Nanobody design against UPF0235 protein DRR08_17095

The target is UPF0235 protein DRR08_17095 from Gammaproteobacteria: MDNYQLPITNYQLPITNYQLPITKNGEKVMTFYHWEGEDLVLFVHVQPRASRAGIVGVHGDKLKVKITSAPVDGQANADVCKLFSKVFGVAKSRIVLRSGHTSRDKCFCIKSPKNLPDLIASPMRISR

The starting nanobody, numbered sequentially like the target: EVQLVESGGGLVQAGGSLRLSCVASGISISTSAMAWYRQPPGNERDWVATIEGSITIYADSVKGRFTVSRDNAKNTLYLQMNSLEPEDTATYYCWDFRRRIWGQGTLVTVSS

Here is the predicted structure of the unmutated complex.
């Protein structure tokens, strides 16, 4: 991991504490995101054919986003990647669609996001 | 109740091959997005591969060496691992994206 993965001031173990608590019980889907180290995993619901792209908000256990394109597979995924690239401050190559290629319910991984919307807490940001 | 049970782990020499299985109950894997993850000793879980319908995707570190597949009749997810390297040593977990549940894991140790 680069020097940002382990905060320059504290590289110990805080990241490993985040990836497990919600899902290890198998009971509740608590939120629309979790961390895998410095990588952010997002559960997203996509609303196509909107007048402009953007994050709408948290709806249940998903982050609702809107995009302008029609709901055809490759274009919708590309548009969400474009939106997330701007929102999280990373190149599109650092955004991986992990599931939902043909579904409005998608799971994305944002590798080491540089920026976070207020909806997402980061232990690395907090510790810095 | 939904359960995922991995098996097939073991000790294998570098360059070798191993096939992992994940048997699902309480869900039909034919319509689910499923994934393999791995957790190296002392490290966090890393995503390895996803299968959803006919679509498969892989982490860069395993492309060309690992193949995810499924047998819908057996409700079983597979991970074929070829050209294994010591850094592939990990506990391997299957994951259901819709229900966000993990299996119990199966340990793979790759000796140099």
């Amino acid at each position: 991991m680069d020097n940002y993965q382990l905060p320059i001031t504290n590289y110990q173990l805080p990241i490993t504490n985040y990836q497990l608590p919600i899902t290890k019980n198998g009971e509740k889907v608590m939120t629309f995101y979790h961390w895998e180290g410095e990588d952010l995993v997002l559960f997203v619901h996509v609303q196509p054919r909107a007048s402009r792209a953007g994050i709408v908000g948290v709806h249940g256990d998903k982050l609702k986003v809107k995009i302008t394109s029609a709901p055809v597979d490759g274009q919708a995924n590309a548009d969400v990647c474009k939106l997330f690239s701007k929102v999280f401050g990373v190149a599109k190559s650092r955004i991986v669609l992990r599931s939902g290629h043909t579904s409005r319910d998608k799971c994305f991984c944002i590798k080491s996001p540089k920026n976070l919307p207020d909806l997402i807490a980061s232990p690395m940001r907090i510790s810095r | 109740e939904v359960q995922l049970v991995e098996s097939g782990g073991g000790l294998v020499q570098a360059g070798g091959s191993l096939r992992l299985s994940c048997v699902a109950s309480g869900i039909s894997i034919s319509t689910s997005a499923m994934a393999w993850y791995r957790q190296p000793p002392g490290n966090e879980r890393d995503w390895v591969a996803t299968i959803e319908g006919s679509i498969t995707i892989y982490a860069d570190s395993v492309k060309g060496r690992f193949t995810v597949s499924r047998d819908n009749a057996k409700n079983t997810l597979y991970l074929q691992m070829n050209s294994l390297e010591p850094e592939d040593t990990a506990t391997y977990y299957c994951w259901d994206f819709r229900r966000r549940i993990w299996g119990q894991g199966t340990l793979v140790t790759v000796s140099s």

All structures here are computer models, and the binding effects are predicted from them, not measured.

Design 1. The edit p.Ile55Val shortens a CDR2 side chain that rests against target His101. Predicted binding is essentially unchanged, so the starting nanobody remains the running best. Valine keeps the contact, suggesting that the extra carbon is dispensable, although the binder shifts and its Tyr37 loses a hydrogen bond to target Glu36.

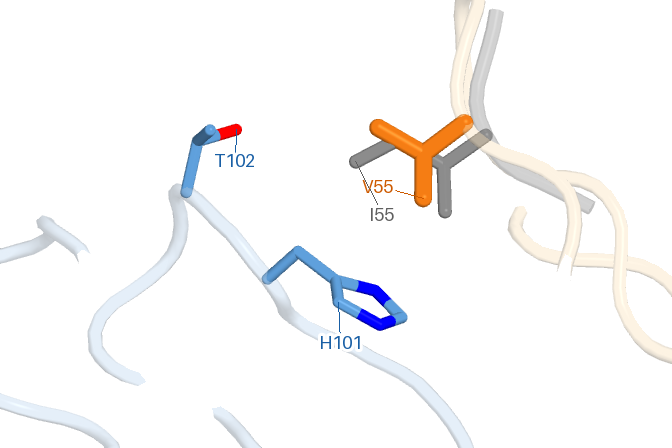
The edit p.Ile55Val, with the old side chain gray, the new one orange, and target His101 and Thr102 blue. Dashes in these pictures mark polar contacts in a single prediction; the text goes by what most predictions agree on, which may be fewer bonds.

Design 2. In p.Ala33Asp/p.Ile55Lys, charges replace a CDR1 alanine that grazes target Ser99 and the isoleucine beside target His101. The pair scores level with the running best and is not kept. Asp33 hydrogen-bonds to target Ser99 and the Gly100 backbone, while Lys55 still meets the histidine. The cost of desolvating the charges may offset the new bonds.

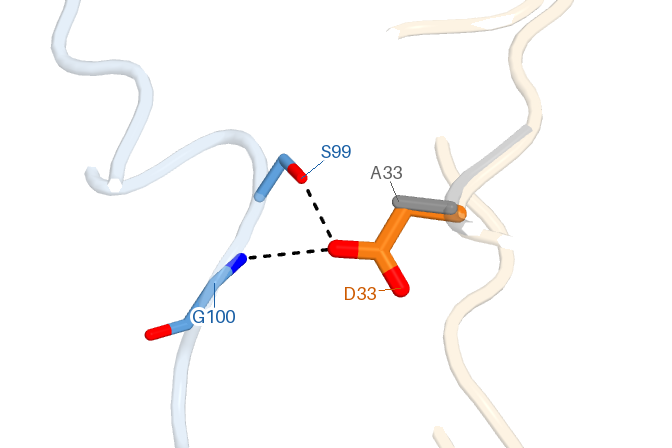
The edit p.Ala33Asp beside target Ser99 and Gly100.

Design 3. The edits are p.Thr50His/p.Trp95Tyr/p.Phe97Leu/p.Arg100Asn. Thr50 in CDR2 hydrogen-bonds to the target's Arg98 backbone. In CDR3, Trp95 brushes target Phe43, Phe97 covers target Arg98, Ser99 and Cys107, and Arg100 forms a salt bridge with target Asp61. The design is predicted to bind far worse and is dropped. It cannot be placed reliably on the target, plausibly because several anchors change at once.

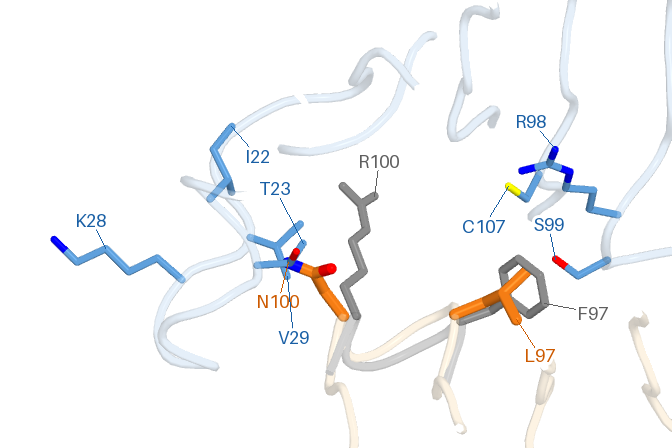
The edits p.Arg100Asn/p.Phe97Leu overlaid on the earlier pose, with target residues including Lys28, Arg98, Ser99 and Cys107.

Design 4. With p.Ala33Tyr/p.Glu52Arg/p.Ile55Ser/p.Ile57Lys, the changes center on CDR2. Ala33 lies near target Ser99, Glu52 hydrogen-bonds to the backbone of target Gly100 and His101, and both isoleucines touch that histidine, with Ile57 also reaching target Arg98. The set is expected to hurt badly and is discarded. No dependable binding geometry emerges. One possible cause is that arginine cannot replace glutamate as an acceptor for backbone NH groups.

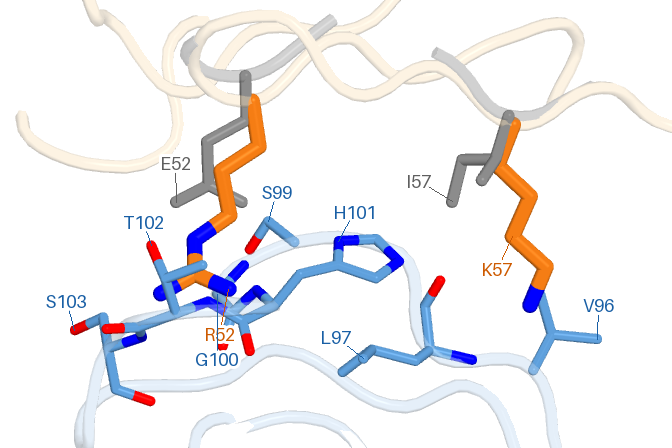
The edits p.Glu52Arg/p.Ile57Lys overlaid on the earlier pose, near target Val96, Leu97 and Ser99 through Ser103.

Design 5. The set p.Glu52Tyr/p.Ile55Val/p.Arg99Lys/p.Arg100Gln alters two CDR2 contacts with target His101 and two CDR3 arginines. Arg99 has no stable partner, whereas Arg100 bonds to target Asp61 and the target's Thr31 backbone. The design scores far below the running best and is set aside. Its placement is uncertain, perhaps because polar anchors in both loops are replaced together.

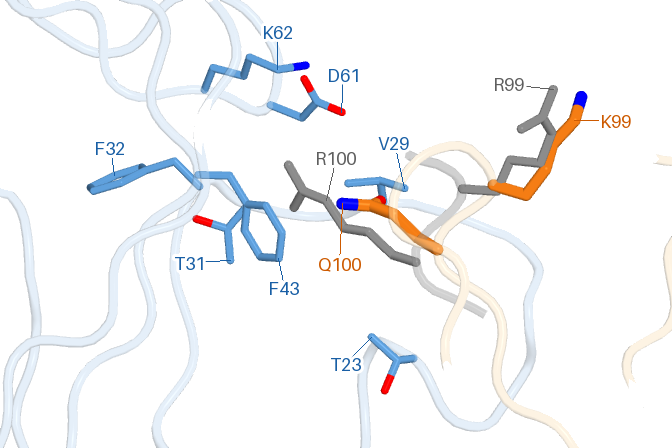
The edits p.Arg100Gln/p.Arg99Lys overlaid on the earlier pose, with target residues including Thr31, Phe43, Asp61 and Lys62.

Design 6. Four hydrophobic residues change in p.Ile55Leu/p.Ile57Leu/p.Phe97Ala/p.Ile101Val. Ile55 and Ile57 meet target His101, Phe97 lies over target Arg98, Ser99 and Cys107, and Ile101 skims target Gly26. The combination is computed to be strongly unfavorable and is not retained. The model offers no trustworthy contacts, but losing the phenyl ring is the likeliest cause, since the other edits are conservative.

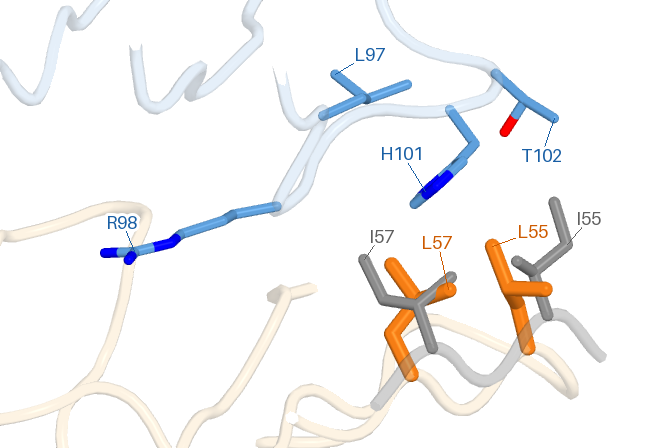
The edits p.Ile57Leu/p.Ile55Leu with target Leu97, Arg98, His101 and Thr102.

Design 7. On its own, p.Ile57Thr puts a smaller, polar residue where isoleucine contacts target Arg98 and His101. The predicted effect is neutral, and the running best stands. The binder repositions and Thr57 holds no lasting contact, which suggests that the original packing contributes little.

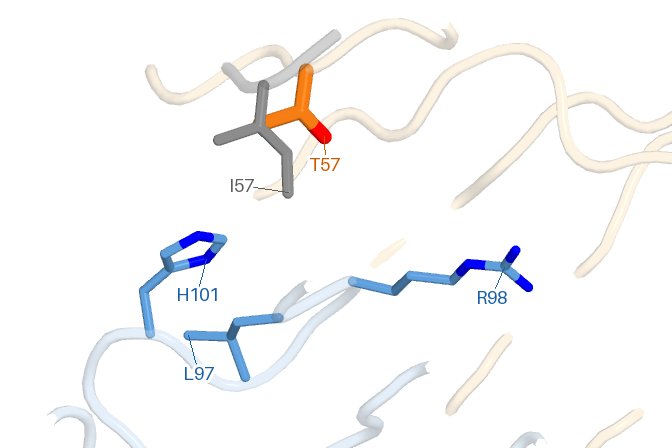
The edit p.Ile57Thr with target Leu97, Arg98 and His101.

Design 8. The edit p.Ile55Arg swaps the isoleucine against target His101 for a long, cationic side chain. It is predicted to boost binding and becomes the running best. Arg55 meets the same histidine in an adjusted pose. Its flat guanidinium group may suit the ring better than an aliphatic chain does, though the contacts alone do not explain the gain.

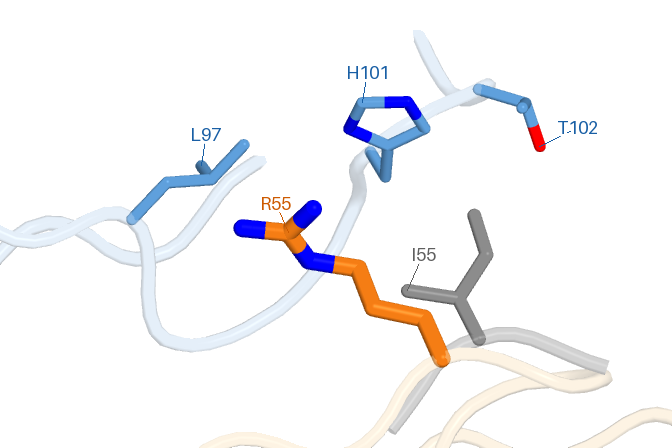
The edit p.Ile55Arg with target Leu97, His101 and Thr102.

Design 9. In p.Ser28Asp/p.Ser32Tyr/p.Arg55Ile/p.Ile57Thr, the two CDR1 serines have no regular partners, Arg55 leans on target His101, and Ile57 lightly meets target Val96 through Arg98. The design scores below the running best and is dropped. The CDR1 replacements stay unengaged, while Ile55 contacts the histidine and Thr57 just reaches it. Undoing the arginine edit probably accounts for some of the decline.

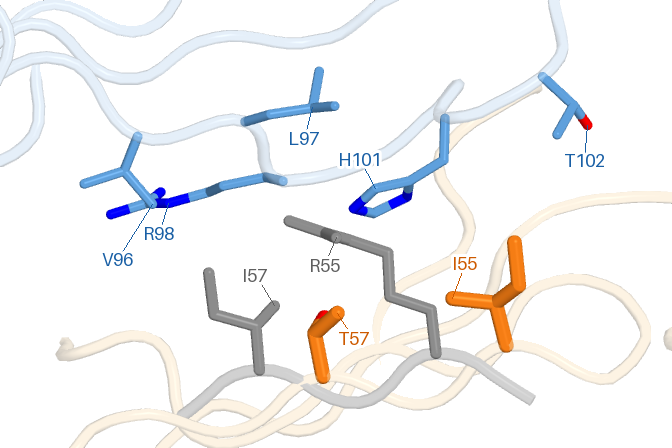
The edits p.Arg55Ile/p.Ile57Thr with target Val96 through Arg98, His101 and Thr102.

Design 10. The edits p.Ala33Gly/p.Glu52Gln/p.Arg55Ile/p.Phe97Asn face one stretch of the target. Ala33 is near target Ser99, Glu52 and Arg55 engage the loop carrying target His101, and Phe97 covers target Arg98, Ser99 and Cys107. Predicted binding falls sharply, so none is kept. No reliable complex is modelled. Removing the carboxylate and the aromatic ring could each contribute.

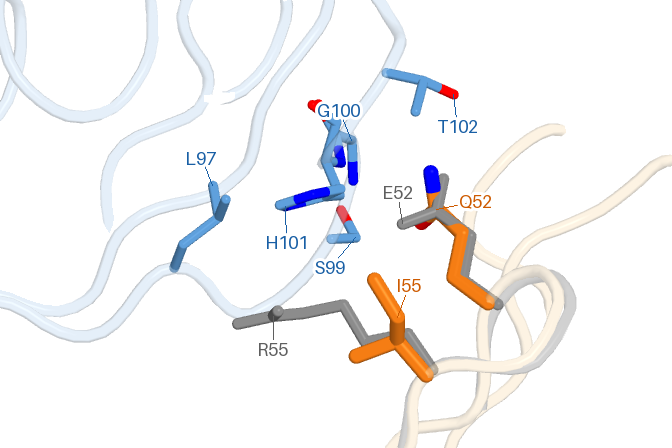
The edits p.Glu52Gln/p.Arg55Ile overlaid on the earlier pose, beside target Leu97 and Ser99 through Thr102.

Design 11. The edit p.Arg99Pro replaces a CDR3 residue in glancing contact with target Met30. It is expected to hurt and is not adopted. Pro99 finds no stable partner, and binder Arg98 now sits near target Lys62. Proline may reshape the loop and bring these positive charges together.

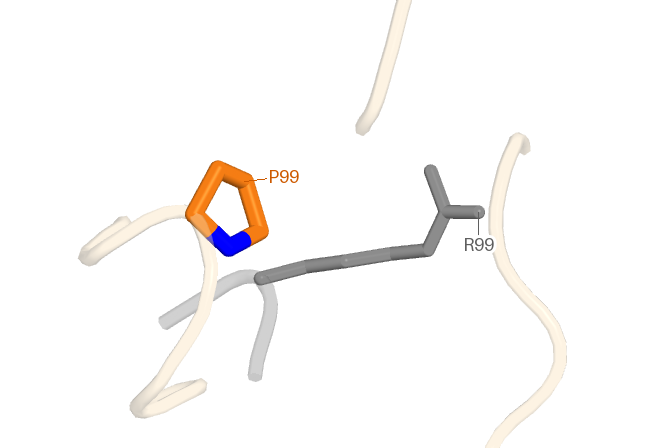
A close-up of p.Arg99Pro, with no target residue near enough to draw.

Design 12. The pair p.Phe97Leu/p.Arg100Phe changes the ring over target Arg98, Ser99 and Cys107, plus the arginine that pairs with target Asp61 and lies against target Met30 and Phe43. It is predicted to diminish binding greatly and is discarded. The new contacts cannot be assigned with confidence. Phenylalanine cannot form the salt bridge or side-chain hydrogen bonds, and leucine may cover the strand surface less well.

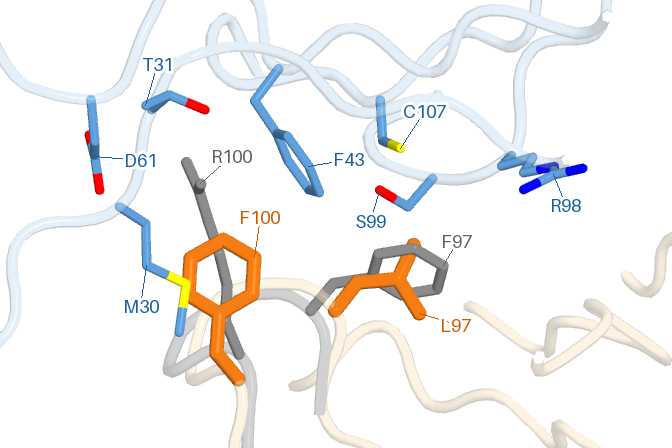
The edits p.Arg100Phe/p.Phe97Leu overlaid on the earlier pose, with target residues including Phe43, Asp61, Arg98 and Cys107.

Design 13. With p.Ala33Ser, a hydroxyl is added to the CDR1 residue that just reaches target Ser99. The edit is computed to be favorable and joins Arg55 in the running best. The pose adjusts, and Ser33 hydrogen-bonds to that serine. Aspartate also bonds there in design 2, so the advantage may lie in doing so with a small, uncharged group.

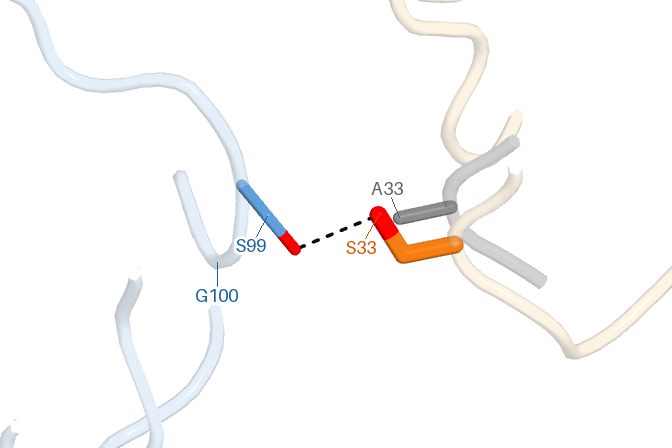
The edit p.Ala33Ser beside target Ser99 and Gly100.

Design 14. The set p.Thr31Ser/p.Ser33Asp/p.Arg55Ile/p.Ile57Phe changes an unengaged CDR1 threonine, the partners of target Ser99 and His101, and an isoleucine that skims target Leu97 and Arg98. The design is predicted to bind worse and is not kept. Asp33 bonds to target Ser99 and Gly100, and Phe57 takes over the histidine contact from position 55. However, binder Trp47 and Thr50 lose their packing against target Val96 and Arg98, respectively. These losses and the removal of Arg55 may outweigh the additions.

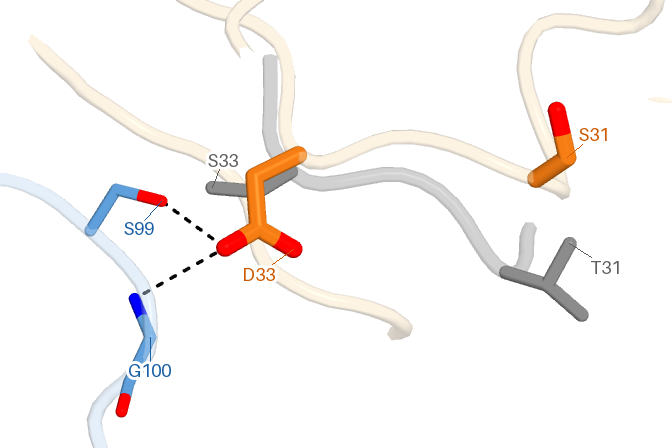
The edits p.Ser33Asp/p.Thr31Ser with target Ser99 and Gly100.

Design 15. In CDR3, p.Arg99Trp/p.Ile101Pro replaces an arginine that brushes target Met30 and an isoleucine with no persistent contact. The pair scores above the running best and is carried forward. Trp99 only grazes target Lys28 and Met30, and Pro101 has no partner. As the binder shifts, its Tyr37 bonds to target Glu36 and its Trp95 settles against target Phe43, while its Trp47 leaves target Val96. The benefit may therefore be indirect, arising from loop shape.

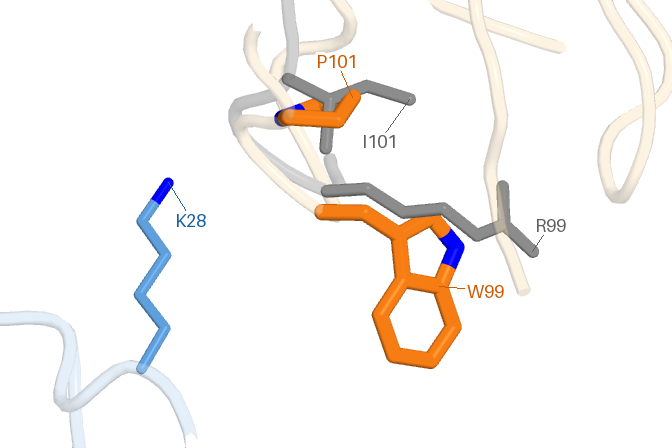
The edits p.Arg99Trp/p.Ile101Pro with target Lys28.

Design 16. The edits p.Ser28Thr/p.Ile29Val/p.Arg55Trp/p.Trp99Leu involve two unengaged CDR1 residues, the arginine on target His101, and the tryptophan near target Lys28 and Met30. Together they are expected to help, giving a new running best. Trp55 spreads across target Leu97, Arg98, Ser99 and His101, the Leu99 backbone hydrogen-bonds to target Lys28, and binder Glu52 gains a bond to target Ser99. Thr28 and Val29 remain unengaged in the shifted pose. The broad indole surface is a plausible contributor, though its effect is not isolated.

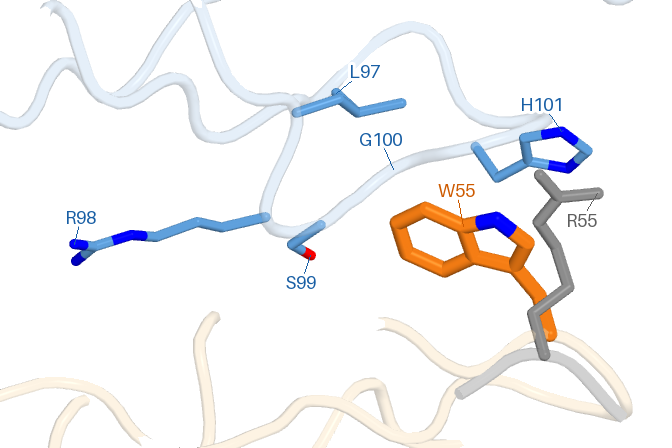
The edit p.Arg55Trp with target Leu97 through His101.

Design 17. The pair p.Glu52Thr/p.Trp55Tyr shortens the glutamate bonded to target Ser99, Gly100 and His101, and shrinks the ring spanning target Leu97 through Ser99 and His101. It scores far below the running best, which stays in place. The model settles on no clear arrangement. Threonine is probably too short to reach the loop backbone, and tyrosine may cover less surface.

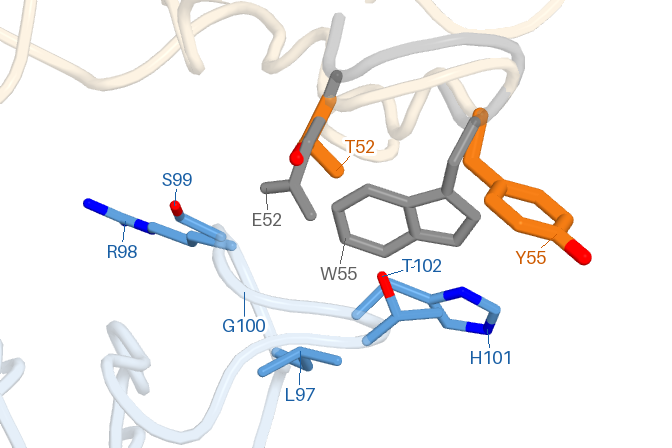
The edits p.Glu52Thr/p.Trp55Tyr overlaid on the earlier pose, beside target Leu97 through Thr102.

The overall best is design 16, which carries p.Ser28Thr/p.Ile29Val/p.Ala33Ser/p.Ile55Trp/p.Arg99Leu/p.Ile101Pro. It is predicted to bind far better than the starting nanobody, and its interface is modelled with confidence.

Its sequence: EVQLVESGGGLVQAGGSLRLSCVASGITVSTSSMAWYRQPPGNERDWVATIEGSWTIYADSVKGRFTVSRDNAKNTLYLQMNSLEPEDTATYYCWDFRLRPWGQGTLVTVSS

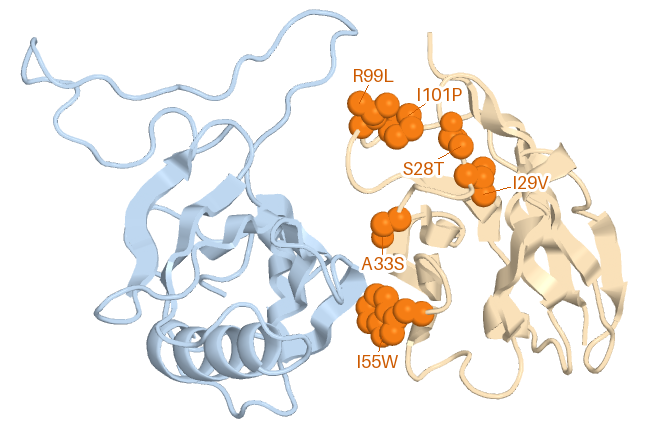
The whole final complex, with the target pale blue, the binder pale orange and the side chains that differ from the start as orange spheres.

The predictions favor a binder that grips the target's strand and loop from Leu97 to His101. On the binder, this means a small, neutral hydrogen-bonding residue at position 33, glutamate at 52 to reach the loop backbone, a large side chain with a flat group at 55, and phenylalanine at 97. Binder Trp47 and Thr50 add contacts to target Arg98. A second patch pairs binder Arg100 with target Asp61, with that arginine and binder Trp95 resting on target Phe43. Framework Tyr37, Glu44 and Asp60, all unedited, make polar contacts with target Glu36, Gly37 and Lys111, respectively.

Binder position 57 tolerates threonine, but the predictions disfavor proline at 99 and, above all, designs that replace Glu52, Phe97 or Arg100. Every design that changes any of these three is predicted to bind far worse, although each carries several edits, so their individual importance remains an inference.